Designing a nanobody against 5-hydroxyisourate hydrolase

The target, 5-hydroxyisourate hydrolase from Halalkalibacterium halodurans: MSGKVTTHVLDTSCGKPAAGVVVELWRIVEGGESELLTKAVTNQDGRLDKPLLTENKMARGVYELRFQVGDYFLRNGFVNQAYPFLHVIPVRFGLEDVNEHYHVPLLVAPGGYSTYRGS

The starting nanobody: QWQLVESGGGLVQAGGSLRLSCTASGFTISDAFVGWYRQTAGNEREWVAFILPYGITLYADSVEGRFTISRDNAKNTVYLQMNSLKPEDTAVYYCAAFDLSDDDDHFKGYWGQGTPVTVSS

The two are predicted to dock like this:
């Protein structure tokens, strides 16, 4: 069992790692419910110190990353609105092969974001 | 070693066009998040355009419709075609590539040396 779920957050406004972003991993279950599996905070490299999911915790299913970017923007003074345009970014993805690496980087600025399956 | 070399900057009259090139060495450019930034004196760098590993392109509002980013994987090169240039586009343009892979090393962001663009009125 070598699979894992990881992320990397880049603040694209000036090309720097986004440190201090809260990232949650949720499992989406039948019936529309979701359950929180893991919560972590990006380090100074914009990465997590541990995978969000690894080894025997890998299971086939639908998952959702939730990036708490609104608090990050407010805390760093990049926005001054009570309701930043981007607050929580959800990225829902399928986990099919429990032995694969699911790396999901986030590229984020106050006005937009992009994501893709990385390596 | 990852390296990025920009070229194609210069002096151009308003309404004109320039094509910037960014050639990568030490890595395959299609594996990275690559973009163009620009900087005017006394200001922070601002993003201009990005191209993602899967070929999706993004543009800043100020350049959308006038600039086009593209990638030539065979030449390991990213281009910025700049049309309908305005004096406000005057800046030093930087190519940047970011390794967002899950890597045990530190954050890896690479910048070119910059290529000046001057748009005269």

The site spans several target strands and neighbouring loops. The binder's Phe33, Phe98, Leu100 and Phe107 gather around target Leu10, while its CDR2 loop covers target Thr12, Leu107 and Tyr116. Its CDR3 loop also reaches a polar patch formed by target Lys4, Thr6, His101 and His103.

Numbering is sequential along each chain and follows no antibody scheme. Each mutant is built on and compared with the best design so far, called the parent sequence. All structures and outcomes here are computed predictions, with no measurement of binding behind them.

1. What does tyrosine do in place of binder Phe50, which rests against target Thr12? The mutant ranks far higher and becomes the parent sequence. The ring still meets Thr12, and the residue now contacts and hydrogen-bonds to target Ser114. In this setting, the added hydroxyl probably helps anchor CDR2 to a polar spot.

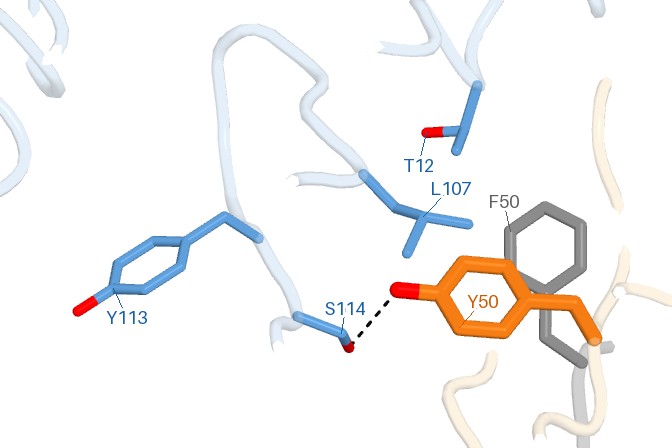
Tyrosine (orange) in place of binder Phe50 (gray), with target Thr12, Leu107, Tyr113 and Ser114 in blue. Throughout, dashed lines are the polar contacts of just the one model drawn; only those that persist from model to model count as bonds in the text.

2. How does the binder fare with alanine in place of Leu52, phenylalanine in place of Leu100 and leucine in place of Phe107? On the target, the old residues touch Leu107 and Tyr116; His8, His103, Pro105 and Leu107; and Leu10, Pro17 and Asp45, respectively. The mutant is predicted to bind more weakly. Its Phe100 stays well packed, but the two smaller replacements only graze the target, so lost nonpolar contact is a plausible cause.

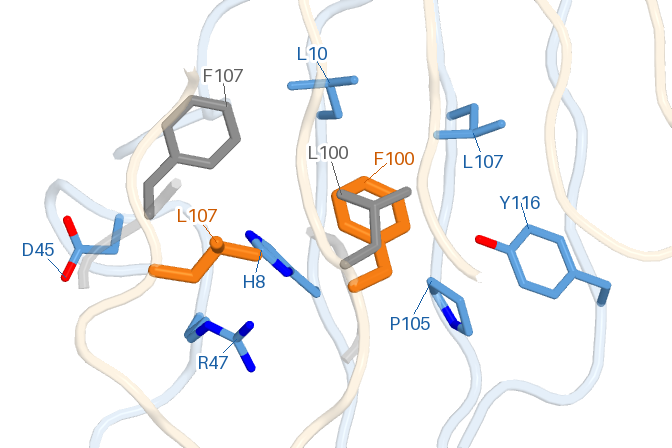
Phenylalanine in place of binder Leu100 and leucine in place of Phe107, near target His8, Leu10, Asp45 and Pro105.

3. What about valine in place of binder Phe33, arginine in place of Tyr50 and glutamate in place of Asp102? Phe33 touches target Leu10, Thr12 and Leu107, Tyr50 bonds to target Ser114, and Asp102 forms a salt bridge with target Lys4. The combination is inferior by the score. Val33 meets target Leu107 and Tyr116, Arg50 bonds to target Thr12 instead of Ser114, and Glu102 lacks the salt bridge. No single mutation can be blamed.

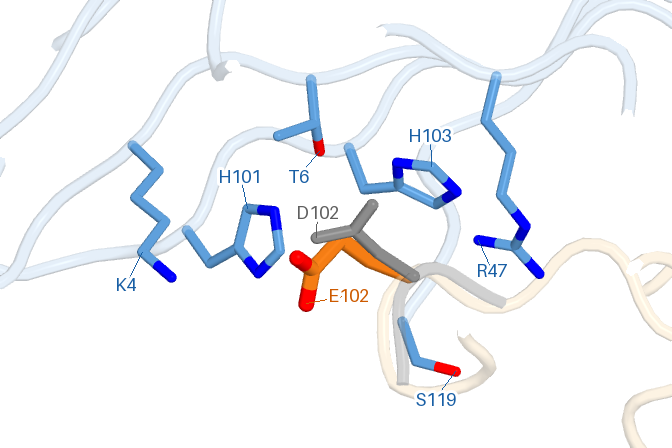
Glutamate in place of binder Asp102, with target Lys4, Thr6, His101 and His103.

4. Does tyrosine in place of binder Asp104, whose backbone hydrogen-bonds to target Arg47, make a difference? The ranking is essentially unchanged, and the parent sequence stays. The ring lies against target Leu48, Asp49 and Pro51, so extra contact outside the main site seems to add little.

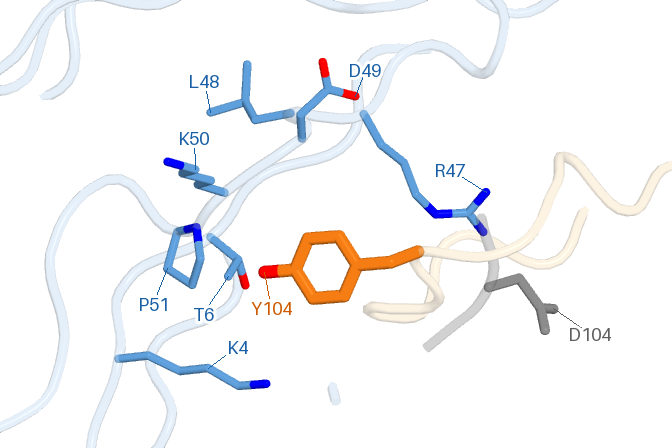
Tyrosine in place of binder Asp104 near target Leu48, Asp49 and Pro51, with the old binder overlaid on the new pose.

5. What follows from lysine in place of binder His106 and asparagine in place of Phe107? The histidine skims target Asp45 and Arg47, while the phenylalanine covers target Leu10, Pro17 and Asp45. This mutant ranks slightly lower. Neither new residue keeps a lasting contact, and losing the phenylalanine's packing may account for the dip.

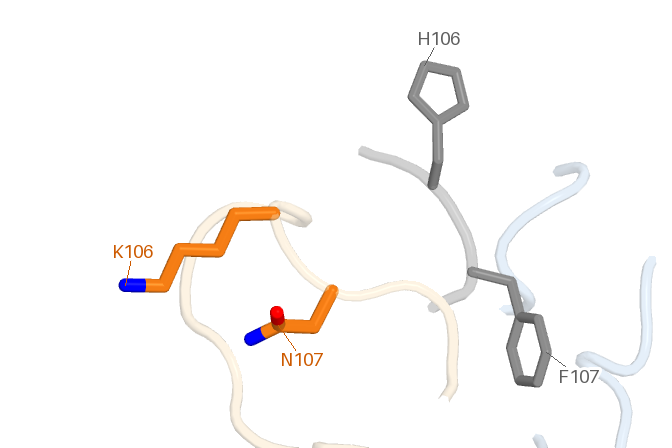
Lysine in place of binder His106 and asparagine in place of Phe107, with the old binder overlaid on the new pose.

6. What happens with tryptophan in place of binder Leu52, phenylalanine in place of Ile56 and asparagine in place of His106? Leu52 sits against target Leu107 and Tyr116, Ile56 brushes target Ser114 through Tyr116, and His106 skims target Asp45 and Arg47. The result is far inferior by the score. No reliable pose emerges, so contacts cannot explain it, though two bulkier side chains might crowd CDR2.

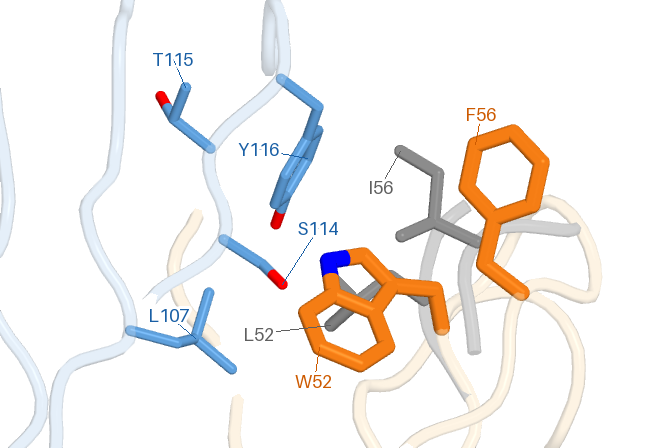
Tryptophan in place of binder Leu52 and phenylalanine in place of Ile56, with target Leu107, Ser114, Thr115 and Tyr116.

7. How about alanine in place of binder Leu52 with aspartate in place of Tyr54? Both old residues lean on target Tyr116; the leucine also meets target Leu107, and the tyrosine bonds to the backbone of target Arg117. The pair is predicted to destabilize the complex greatly. Ala52 has no stable contact and Asp54 hardly reaches Tyr116, probably leaving this hydrophobic patch poorly covered.

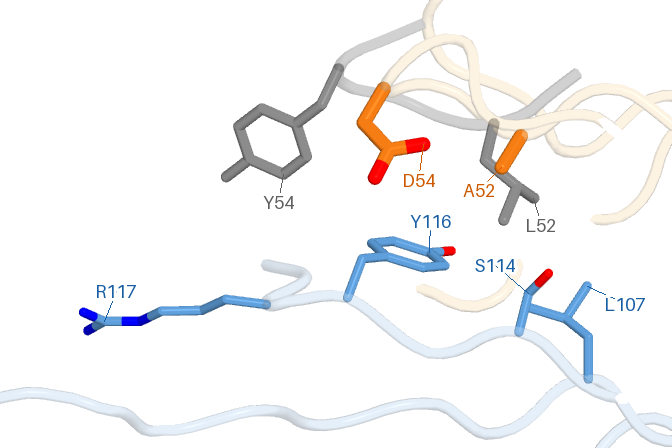
Alanine in place of binder Leu52 and aspartate in place of Tyr54, with target Leu107, Tyr116 and Arg117.

8. What comes of tyrosine in place of binder Phe33 and asparagine in place of Asp102? The phenylalanine contacts target Leu10, Thr12 and Leu107, and the aspartate pairs with target Lys4 in the polar patch. The mutant ranks about level and is not kept. Tyr33 has the same partners, while Asn102 still fits against target Thr6, His101 and His103, suggesting that the salt bridge is dispensable.

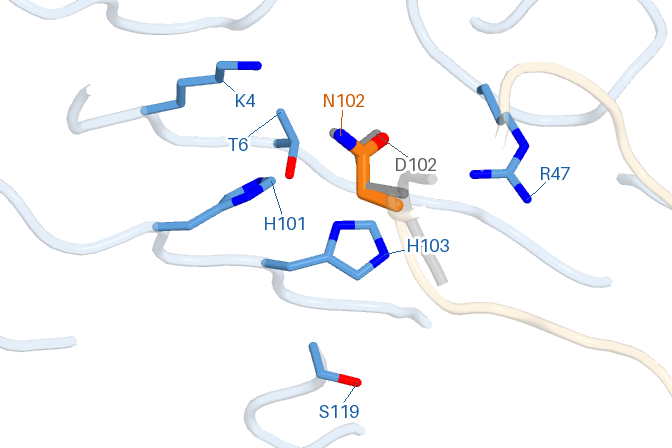
Asparagine in place of binder Asp102, with target Lys4, Thr6, His101 and His103.

9. Where does the binder stand with methionine in place of Leu52, threonine in place of Asp99 and alanine in place of Phe107? Leu52 contacts target Leu107 and Tyr116, Asp99 grazes target His8 and Arg47, and Phe107 covers target Leu10, Pro17 and Asp45. It ranks far lower. Met52 adds target Ser114 and Thr99 remains marginal, but Ala107 reaches neither Leu10 nor Pro17, and binder Tyr37 loses its hydrogen bond to target Thr12. The missing ring may contribute, although mutant 5 loses it at much less cost.

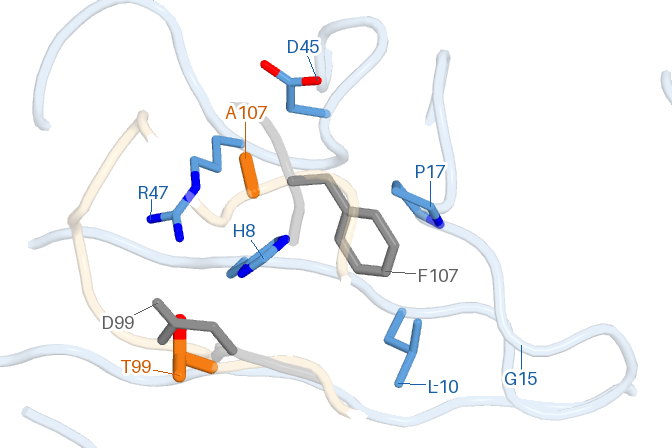
Alanine in place of binder Phe107 and threonine in place of Asp99, with target His8, Leu10, Pro17 and Asp45.

10. What is the effect of glutamine in place of binder Tyr50, valine in place of Tyr54 and glutamine in place of Phe98? These aromatic residues meet target Thr12 and Ser114; Tyr116 and Arg117; and Leu10 and Gly15, respectively. The mutations are predicted to destabilize the complex. Gln50 only brushes target Thr12, Val54 keeps target Tyr116, and Gln98 lies on target Leu10 and Pro17. Smaller or more polar side chains probably cover this surface less well.

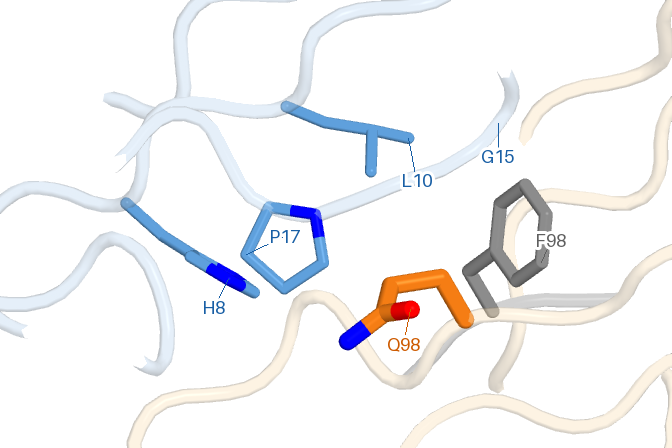
Glutamine in place of binder Phe98, with target His8, Leu10, Gly15 and Pro17.

11. What if the binder has leucine in place of both Phe98 and Asp102, and asparagine in place of Phe107? The two rings share target Leu10, and the aspartate occupies the polar patch. This mutant is predicted to bind far more weakly. Its pose is too uncertain to read contacts from, though disturbing both parts of the CDR3 interface at once could be responsible.

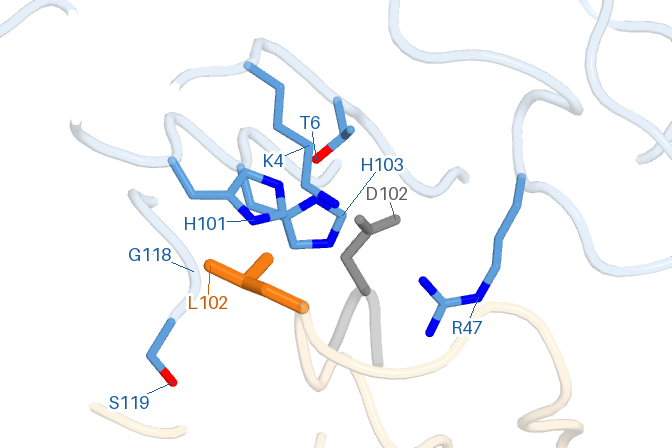
Leucine in place of binder Asp102, with target Lys4, Thr6, His101 and His103.

12. How do arginine in place of binder Leu58 and proline in place of His106 compare? The leucine scarcely reaches target Ser114, and the histidine skims target Asp45 and Arg47. The mutant is slightly superior by the score, and both mutations enter the parent sequence. Arg58 hydrogen-bonds to the backbone of target Tyr113, Pro106 stays peripheral, and binder Phe107 gains target His8. Arginine's reach may help, but so may proline's stiffening of the loop.

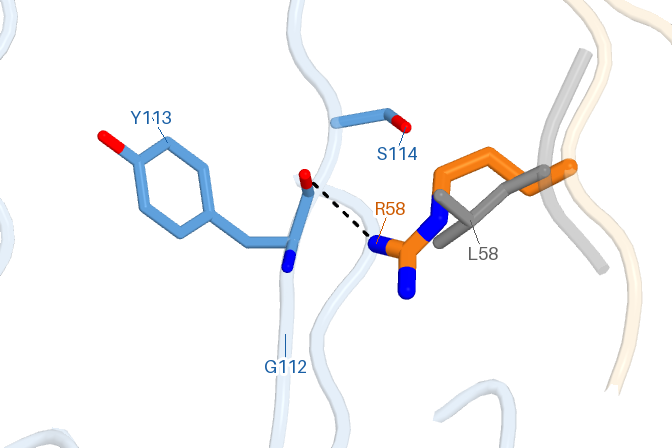
Arginine in place of binder Leu58, with target Gly112, Tyr113 and Ser114.

13. What results from tyrosine in place of binder Ile56 and glutamine in place of Arg58? The isoleucine brushes target Ser114 through Tyr116, and the arginine bonds to target Tyr113. The pair ranks lower. Tyr56 finds no steady partner, and Gln58 only grazes target Tyr113 and Ser114. The lost hydrogen bond may matter, as may CDR3 contacts that disappear too.

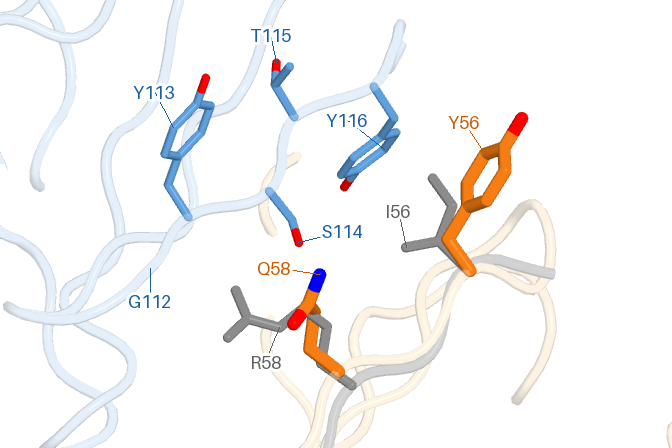
Glutamine in place of binder Arg58 and tyrosine in place of Ile56, with target Gly112 through Tyr116.

14. What does a return to phenylalanine in place of binder Tyr50 do? The tyrosine touches target Thr12 and bonds to target Ser114. The ranking hardly moves, and the parent sequence keeps tyrosine. Phe50 contacts Ser114 without a hydrogen bond. The hydroxyl seems less important than in mutant 1, perhaps because binder Arg58 now secures the same target strand.

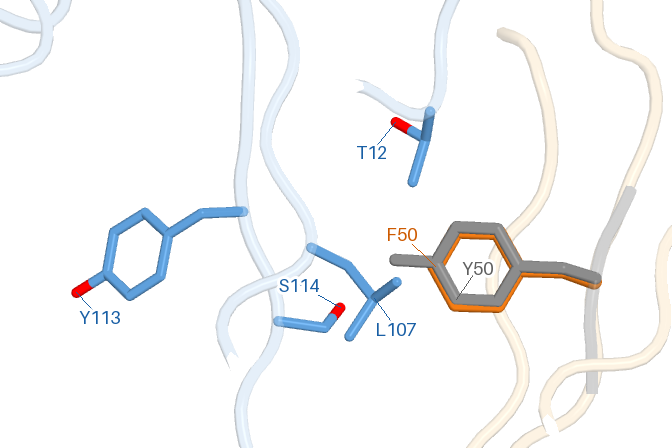
Phenylalanine in place of binder Tyr50, with target Thr12, Leu107, Tyr113 and Ser114.

15. How does the binder respond to valine in place of Phe33, asparagine in place of Tyr54 and lysine in place of Asp105? Phe33 touches target Leu10, Thr12 and Leu107, Tyr54 meets target Tyr116 and Arg117, and the Asp105 backbone bonds to target Arg47. The mutant ranks slightly higher, and all three mutations are kept. Val33 contacts target Leu107 and Tyr116, Asn54 makes little contact, and Lys105 preserves the backbone bond. Binder Tyr50 gains target Leu107 and binder Asp103 bonds to Arg47, possibly offsetting the lost aromatic contacts.

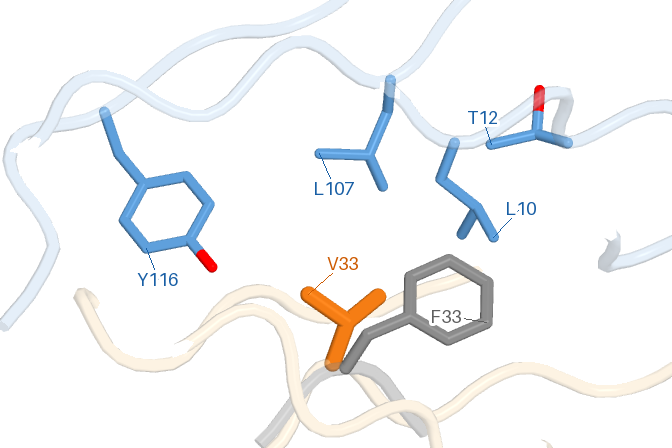
Valine in place of binder Phe33, with target Leu10, Thr12, Leu107 and Tyr116.

The best design is mutant 15, which carries Val33, Tyr50, Asn54, Arg58, Lys105 and Pro106. It has a confidently modelled interface and is predicted to bind far more tightly than the starting nanobody.

Its sequence: QWQLVESGGGLVQAGGSLRLSCTASGFTISDAVVGWYRQTAGNEREWVAYILPNGITRYADSVEGRFTISRDNAKNTVYLQMNSLKPEDTAVYYCAAFDLSDDDKPFKGYWGQGTPVTVSS

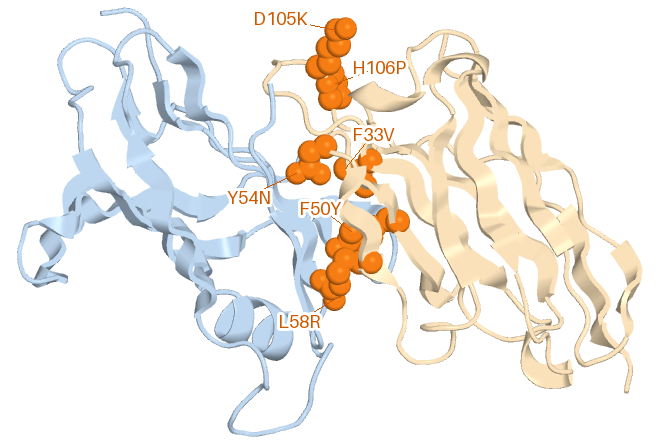
The whole final complex, with the target pale blue, the binder pale orange and side chains that differ from the start as orange spheres.

The predictions favor a hydrophobic centre with polar anchors around it. In the centre, the binder's aromatic Phe98 and Phe107 and aliphatic Leu100 surround target Leu10, while its medium-sized Leu52 covers target Leu107 and Tyr116. Around them, binder Tyr37 bonds to target Thr12, binder Tyr50 and Arg58 hold the target strand at Tyr113 and Ser114, and binder Asp103 pairs with target Arg47. Tyrosine at 50 gives the only gain traced to a single mutation, though its advantage depends on the surrounding sequence. Binder position 102 appears to suit a short polar side chain, aspartate or asparagine, while positions 33, 54 and 104 to 106 accept some variety.

The predictions discourage removing the binder's rings at 50, 98 or 107, or replacing its Leu52. Every such mutant ranks lower, although each also carries other mutations, so these cautions remain inferences.